Student: How does a nanobody grip a patch of greasy strand residues bordered by charged ones? The target is a leucyl aminopeptidase from Acetobacteraceae, possibly a single domain of it.

Target: MSVLLEFLPRPAPSPESLRQSGPIEAPLVALFDSPAAAGQALRAAGATLWREDSPGVVILAPGPGLREKLYAAGAMLVVG

Starting nanobody: QVQLQESGGGLVQAGGSLRLSCAASGSTSGIRAYGWYRQAPGKQRELVAAITSSGITYYANSVKGRFTISRDNAANTVYLQMNSLKPEDTAVYYCNVKRMISRGYVEDYWGQGTQVTVSS

The predicted pose of the binder on its target:
Amino acid sequence: MSVLLEFLPRPAPSPESLRQSGPIEAPLVALFDSPAAAGQALRAAGATLWREDSPGVVILAPGPGLREKLYAAGAMLVVG
Amino acid sequence: QVQLQESGGGLVQAGGSLRLSCAASGSTSGIRAYGWYRQAPGKQRELVAAITSSGITYYANSVKGRFTISRDNAANTVYLQMNSLKPEDTAVYYCNVKRMISRGYVEDYWGQGTQVTVSS
């Protein structure tokens, strides 16, 4: 999980702006105690990783109830 | 149940430095993270930097390399060292604390804000 996003272009809101029938949703930033904790939590919460900002810090696609799921799965901070 | 006391704002010339402080008191057990947000006139409030209780940090791209967040665990205080300040950094800066109330649920606590003004 840690470095696979190094060369990905920043996702434009193109699919996101077209895939939503409601308001445009901003990505979430989530911080964890470690990269391993982040990986486990993303799987448990069903989160889609857009990129890794740094070890233990991830940028995620928004989703319903995702903040609560991430905190329940061990996130230290969820912003968005 | 958590009270936040901010200090350290003020007027400074471009290129200068300021250090913001935010002391948390009250029911401080369960604090998961401290954050600094800022809001310039006519803009939405944005996250500037955050630090978790375990020491993991995040910085907005606009401040990376210039700002440093740190905390003093014994004093329940978080700091934002702001170097190489630019007029674009002018805003009201707010301290935020996230405290875990129950699994999956946190409460947000906010300071009153401290003005930072960077003159060119």

Tutor: It has to cover the nonpolar surface without stranding the charges away from water. Every structure and binding outcome here is computed, not measured. Numbering is sequential along each chain, with no antibody scheme applied.

Student: Each candidate mutates the running best binder, initially the starting design. Would you expect G104N to destabilise the complex?

Tutor: Yes, the complex is likely destabilised. In CDR3, G104 only grazes target E68, Y71 and A72, while asparagine rests against A72. That contact may not repay the loss of glycine's backbone freedom.

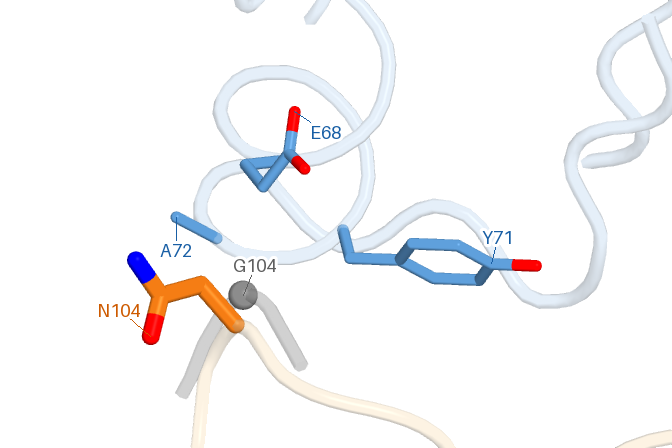
G104N near target E68, Y71 and A72, with the old side chain gray, the new one orange and target residues blue. In every panel, a dashed line is a polar contact in that particular model; a bond that most other predictions lack is treated as absent in the text.

Student: Gain, loss or no change from T52F?

Tutor: A large predicted loss. T52 in CDR2 sits against target L31 and M76, but with phenylalanine no reliable binding arrangement emerges. The ring is probably too bulky.

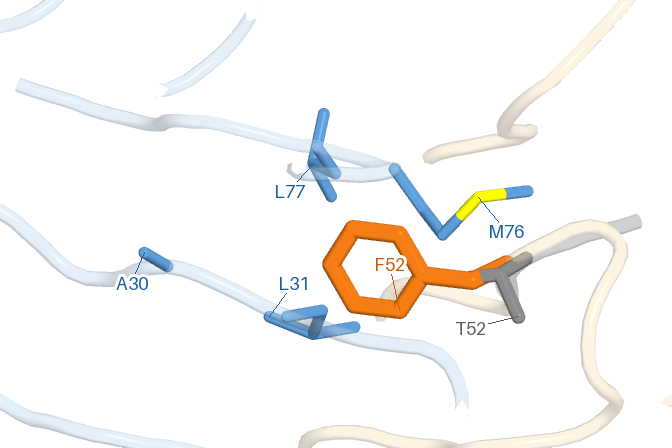
T52F overlaid on the earlier pose, near target L31 and M76.

Student: Claim: the Y58S variant and the running best bind about equally. True or false?

Tutor: False; the variant is predicted to bind worse. Y58 in CDR2 spreads across target V29, L31, D53 and V57. Serine reaches only L31, presumably leaving nonpolar surface uncovered.

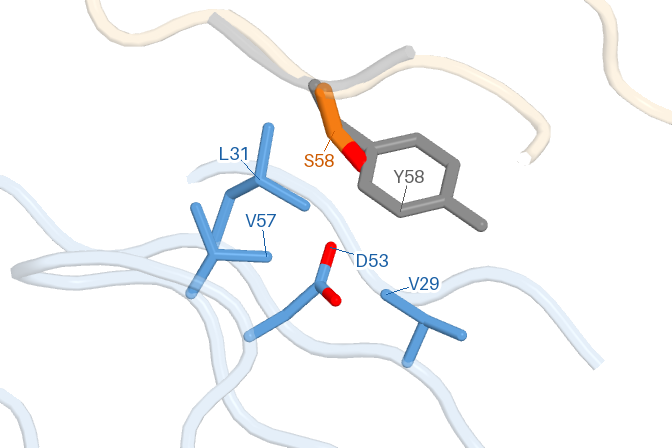
Y58S with target V29, L31, D53 and V57.

Student: Verdict on T52I?

Tutor: Beneficial, by prediction, so it enters the running best. Isoleucine meets the same target residues, L31 and M76. It keeps threonine's branched shape but replaces the hydroxyl with hydrocarbon, which likely suits these greasy neighbours.

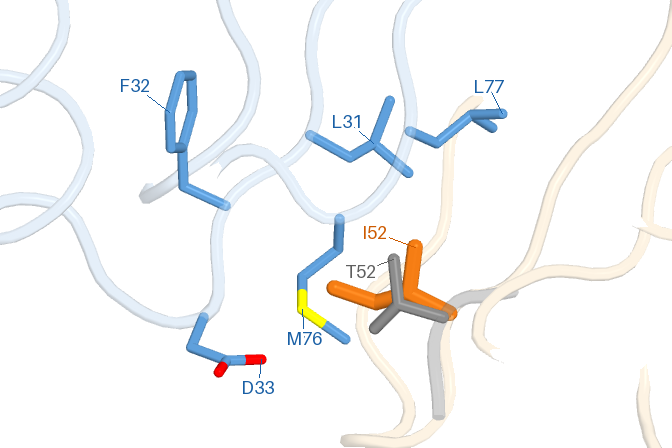
T52I beside target L31, F32 and M76.

Student: True or false: S53F with I56L would cost the binder some binding.

Tutor: True, much of the predicted binding is lost. In CDR2, S53 brushes target M76 and I56 leans on target D33. The candidate has no dependable pose, and I cannot separate the two mutations' effects.

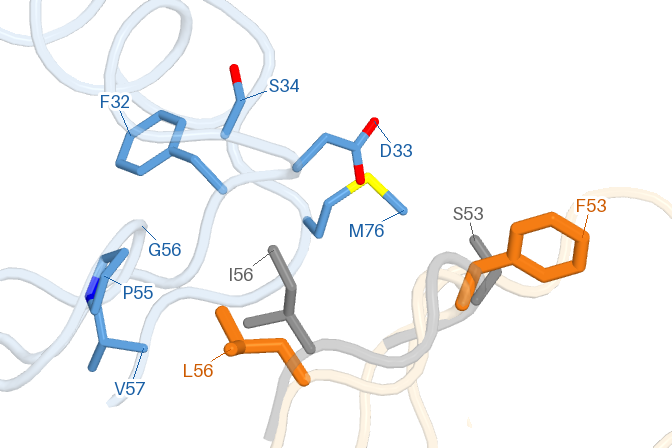
S53F and I56L near target D33, P55 and M76.

Student: Would you expect R32W with G104L to destabilise the complex?

Tutor: Yes, it is likely destabilised severely. R32 in CDR1 lies against target M76, and G104 skims the helix carrying target Y71. With both enlarged, the binder cannot be placed with confidence. Either could be responsible.

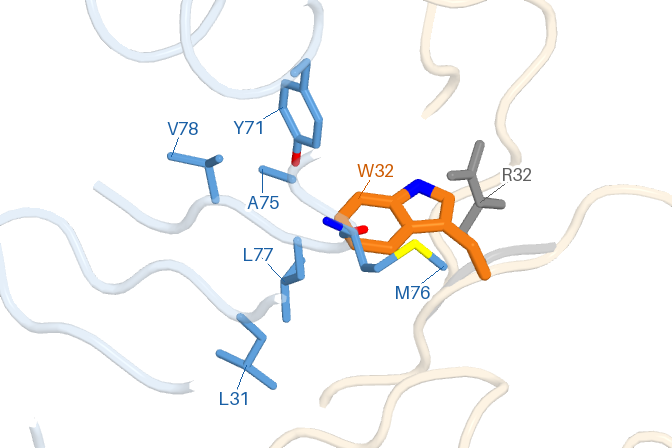
R32W overlaid on the earlier pose, near target A75 and M76.

Student: Gain, loss or no change from Y58G?

Tutor: A large predicted loss. The ring's contacts with target V29, L31, D53 and V57 vanish, and the binder adopts another pose, where glycine just grazes target V79. Taken with the serine result, this suggests the ring anchors the binder.

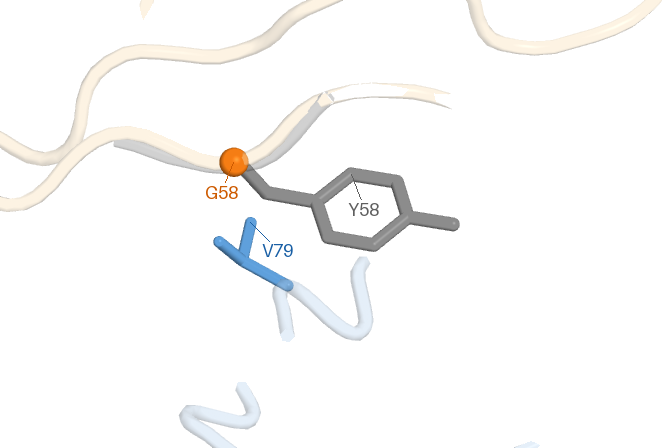
Y58G near target V79, with the old binder overlaid on the new pose.

Student: Claim: the I56W variant and the running best bind about equally.

Tutor: False; the variant is predicted to bind far worse. Isoleucine rests on target D33, whereas tryptophan leaves no trustworthy pose. A double ring may not fit beside that loop.

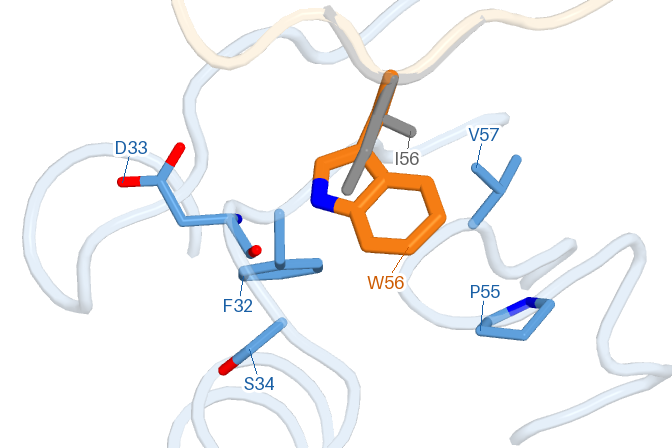
I56W overlaid on the earlier pose, near target F32, D33 and P55.

Student: Verdict on I56V with I101T?

Tutor: Beneficial in the prediction, and both are carried forward. Valine trades the firmer contact with target D33 for light touches on L31, F32, D33, P55 and V57, while binder I52 now reaches target F32. Position 101 in CDR3 has no steady contact either way. The smaller valine may let CDR2 settle, but neither mutation can be credited alone.

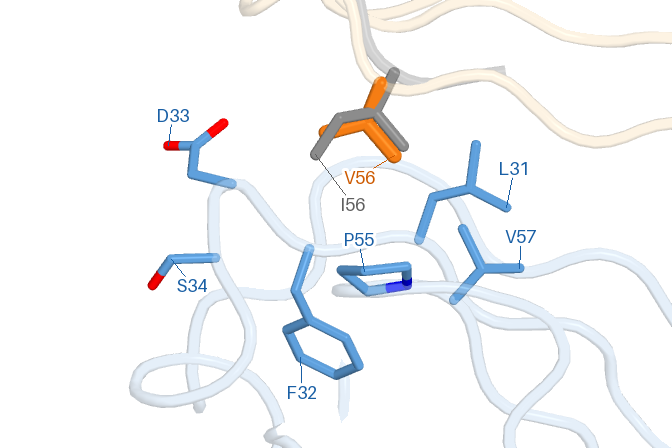
I56V among target L31, F32, D33, P55 and V57.

Student: True or false: S54Y would cost the binder some binding.

Tutor: True, the predicted loss is large. Binder S54 in CDR2 hydrogen-bonds to target D33, and with tyrosine no credible pose is found. Tyrosine has a hydroxyl too, but probably holds it too far out.

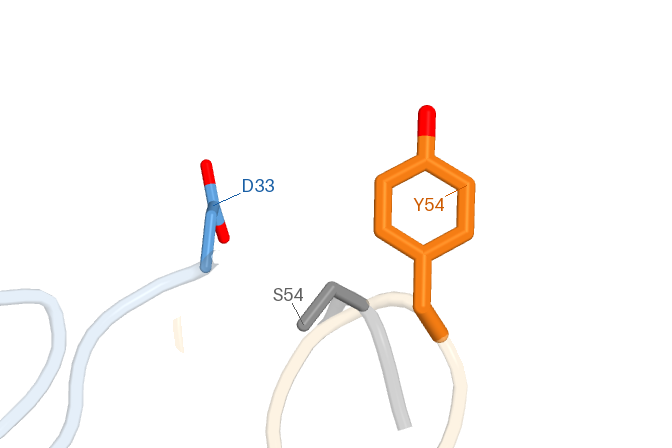
S54Y beside target D33.

Student: Would you expect I52T with T101V to destabilise the complex?

Tutor: Yes, it is likely destabilised. Threonine at 52 keeps target L31 and M76 but loses F32, although binder V56 now presses on L31. Position 101 still makes no lasting contact. The earlier single mutation makes 52 the likelier cause.

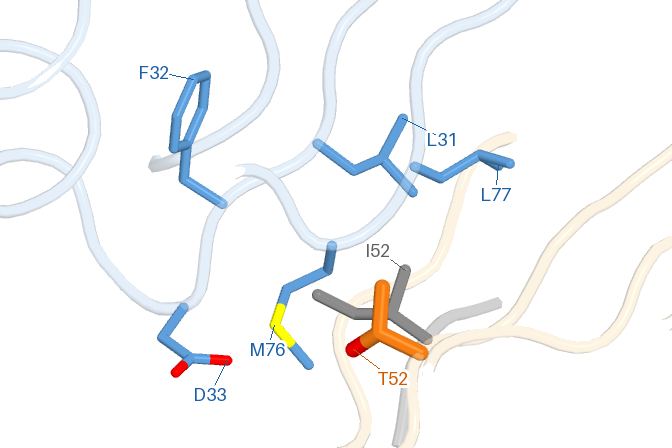
I52T with target L31, F32 and M76.

Student: Gain, loss or no change from K98T?

Tutor: A predicted gain, and it joins the running best. Both residues at this CDR3 position lie against target L77, and binder D108 now forms a salt bridge with target R67. A short, uncharged side chain may suit the leucine better, or removing lysine may free D108.

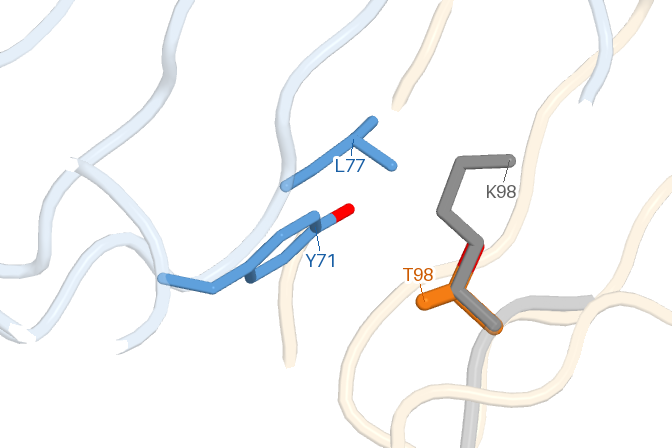
K98T near target Y71 and L77, with the old binder overlaid on the new pose.

Student: Claim: the variant with Y105F and D108G binds about as well as the running best.

Tutor: True, about equally by prediction, so the running best stays. Neither ring at 105 in CDR3 holds onto the target, and glycine at 108 gives up the bridge to target R67. That bridge seems to add little, unless the mutations offset each other.

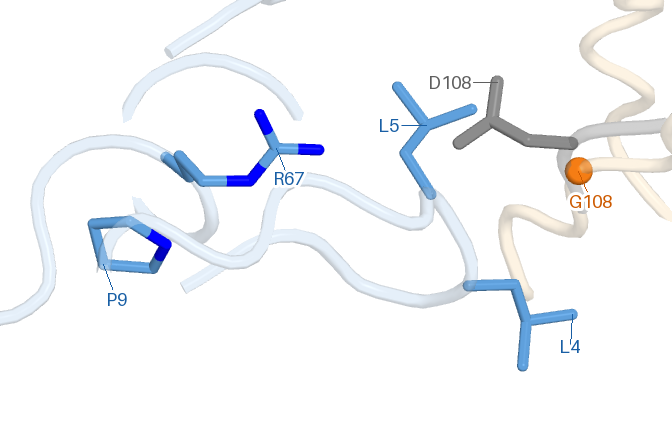
D108G with target L4, L5, P9 and R67.

Student: Verdict on A33L with V106I?

Tutor: Strongly detrimental, as modelled. Leucine in CDR1 still meets target L77, but isoleucine in CDR3 loses valine's contact with target Y71. The pose shifts: binder Y37 leaves target V79, binder I52 leaves target L31, and binder S54 lies against target D33, bonding to its backbone instead. Extra bulk at either position may push the binder out of register.

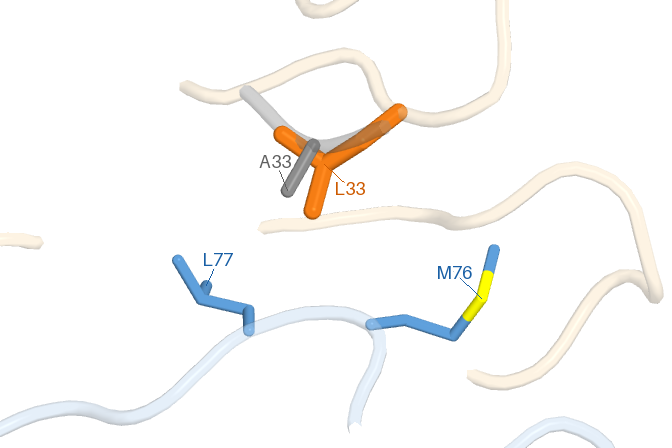
A33L beside target M76 and L77.

Student: True or false: D108Q would cost the binder some binding.

Tutor: False; predicted binding is retained, and the running best stays. Glutamine replaces the salt bridge with faint contacts to target R67, Y71 and L77. The bridge therefore looks dispensable, and is an unlikely explanation for the gain from K98T.

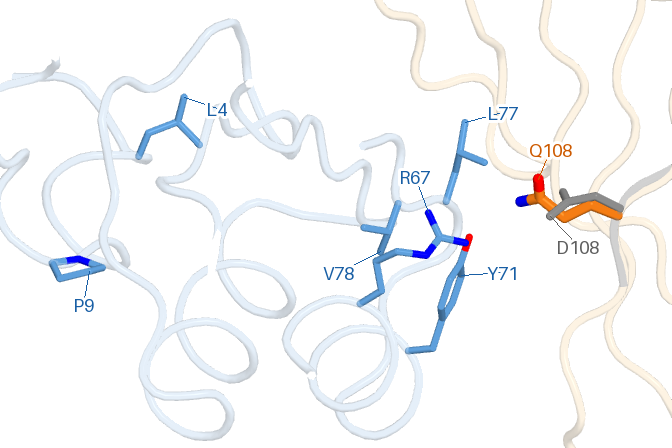
D108Q near target R67, Y71 and L77.

Student: Would you expect R32W alone to destabilise the complex?

Tutor: Yes, it is likely destabilised severely. Arginine hydrogen-bonds to the backbone of target A75 and lies along M76, while tryptophan yields no convincing pose. A rigid ring probably cannot copy that flexible reach. This could explain the earlier paired loss, leaving the effect of G104L unknown.

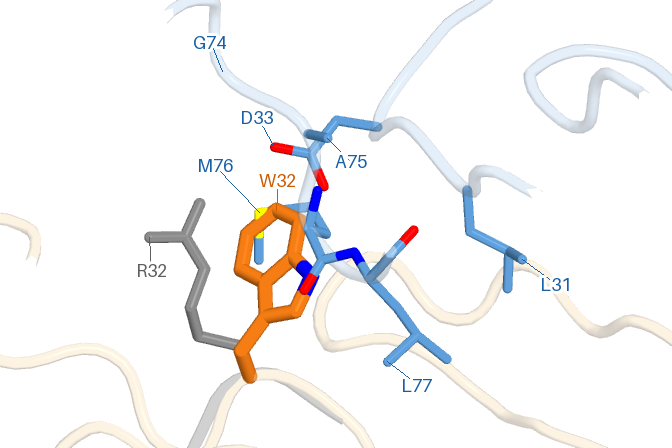
R32W overlaid on the earlier pose, near target G74, A75 and M76.

Student: Gain, loss or no change from Y105F alone?

Tutor: No predicted change, so it is not kept. Neither ring makes steady contact with the target, so the hydroxyl seems to matter little.

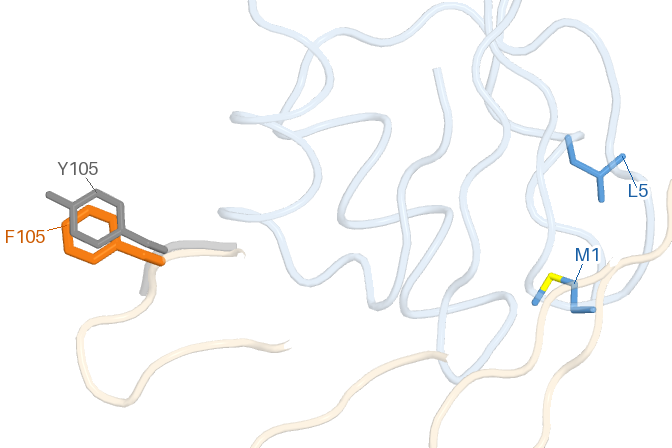
Y105F with target M1 and L5.

Student: Claim: the V56W variant and the running best bind about equally.

Tutor: False; the variant is predicted to bind far worse. Valine's light contacts along target L31, F32, D33, P55 and V57 give way to tryptophan resting on P55, and binder I52 loses target F32. Bulk here again appears to unsettle CDR2.

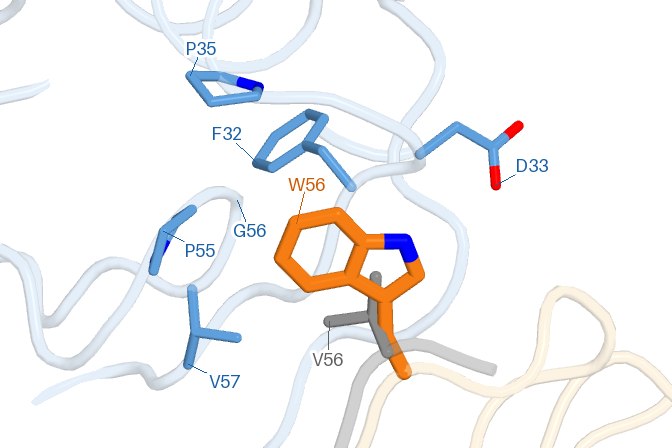
V56W near target F32, D33 and P55.

Student: Which design comes out best overall?

Tutor: The one carrying T52I, I56V, K98T and I101T. It is predicted to bind far better than the start, with a confidently modelled interface.

Final nanobody: QVQLQESGGGLVQAGGSLRLSCAASGSTSGIRAYGWYRQAPGKQRELVAAIISSGVTYYANSVKGRFTISRDNAANTVYLQMNSLKPEDTAVYYCNVTRMTSRGYVEDYWGQGTQVTVSS

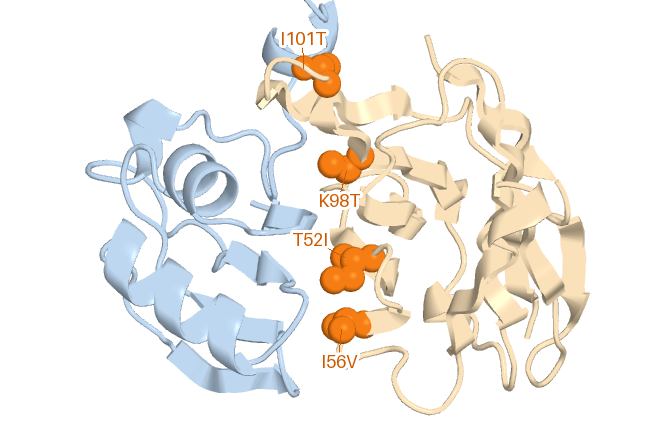
The final complex, with the target pale blue, the binder pale orange and side chains that differ from the start as orange spheres.

Student: So what does this target want from a binder?

Tutor: The predictions favor close-fitting cover of its nonpolar strands. That means isoleucine at binder position 52 against target L31, F32 and M76, and a broad ring at 58 across V29, L31, D53 and V57. Target L77 takes the compact binder residues A33 and T98, and target Y71 takes V106. Framework Y37 and L47 cover target V79, though neither is varied here.

Among polar contacts, the predictions favor keeping binder R32 for the backbone of target A75 and the short binder S54 for target D33. Framework K64 pairs with target D53, but its worth is untested. The charge at binder 108 and the hydroxyl at 105 appear optional.

They favor a modest side chain such as valine at 56 and glycine over asparagine at 104. Avoid large rings at 32, 52, 54 and 56, shrinking 58, and enlarging 33 and 106 together.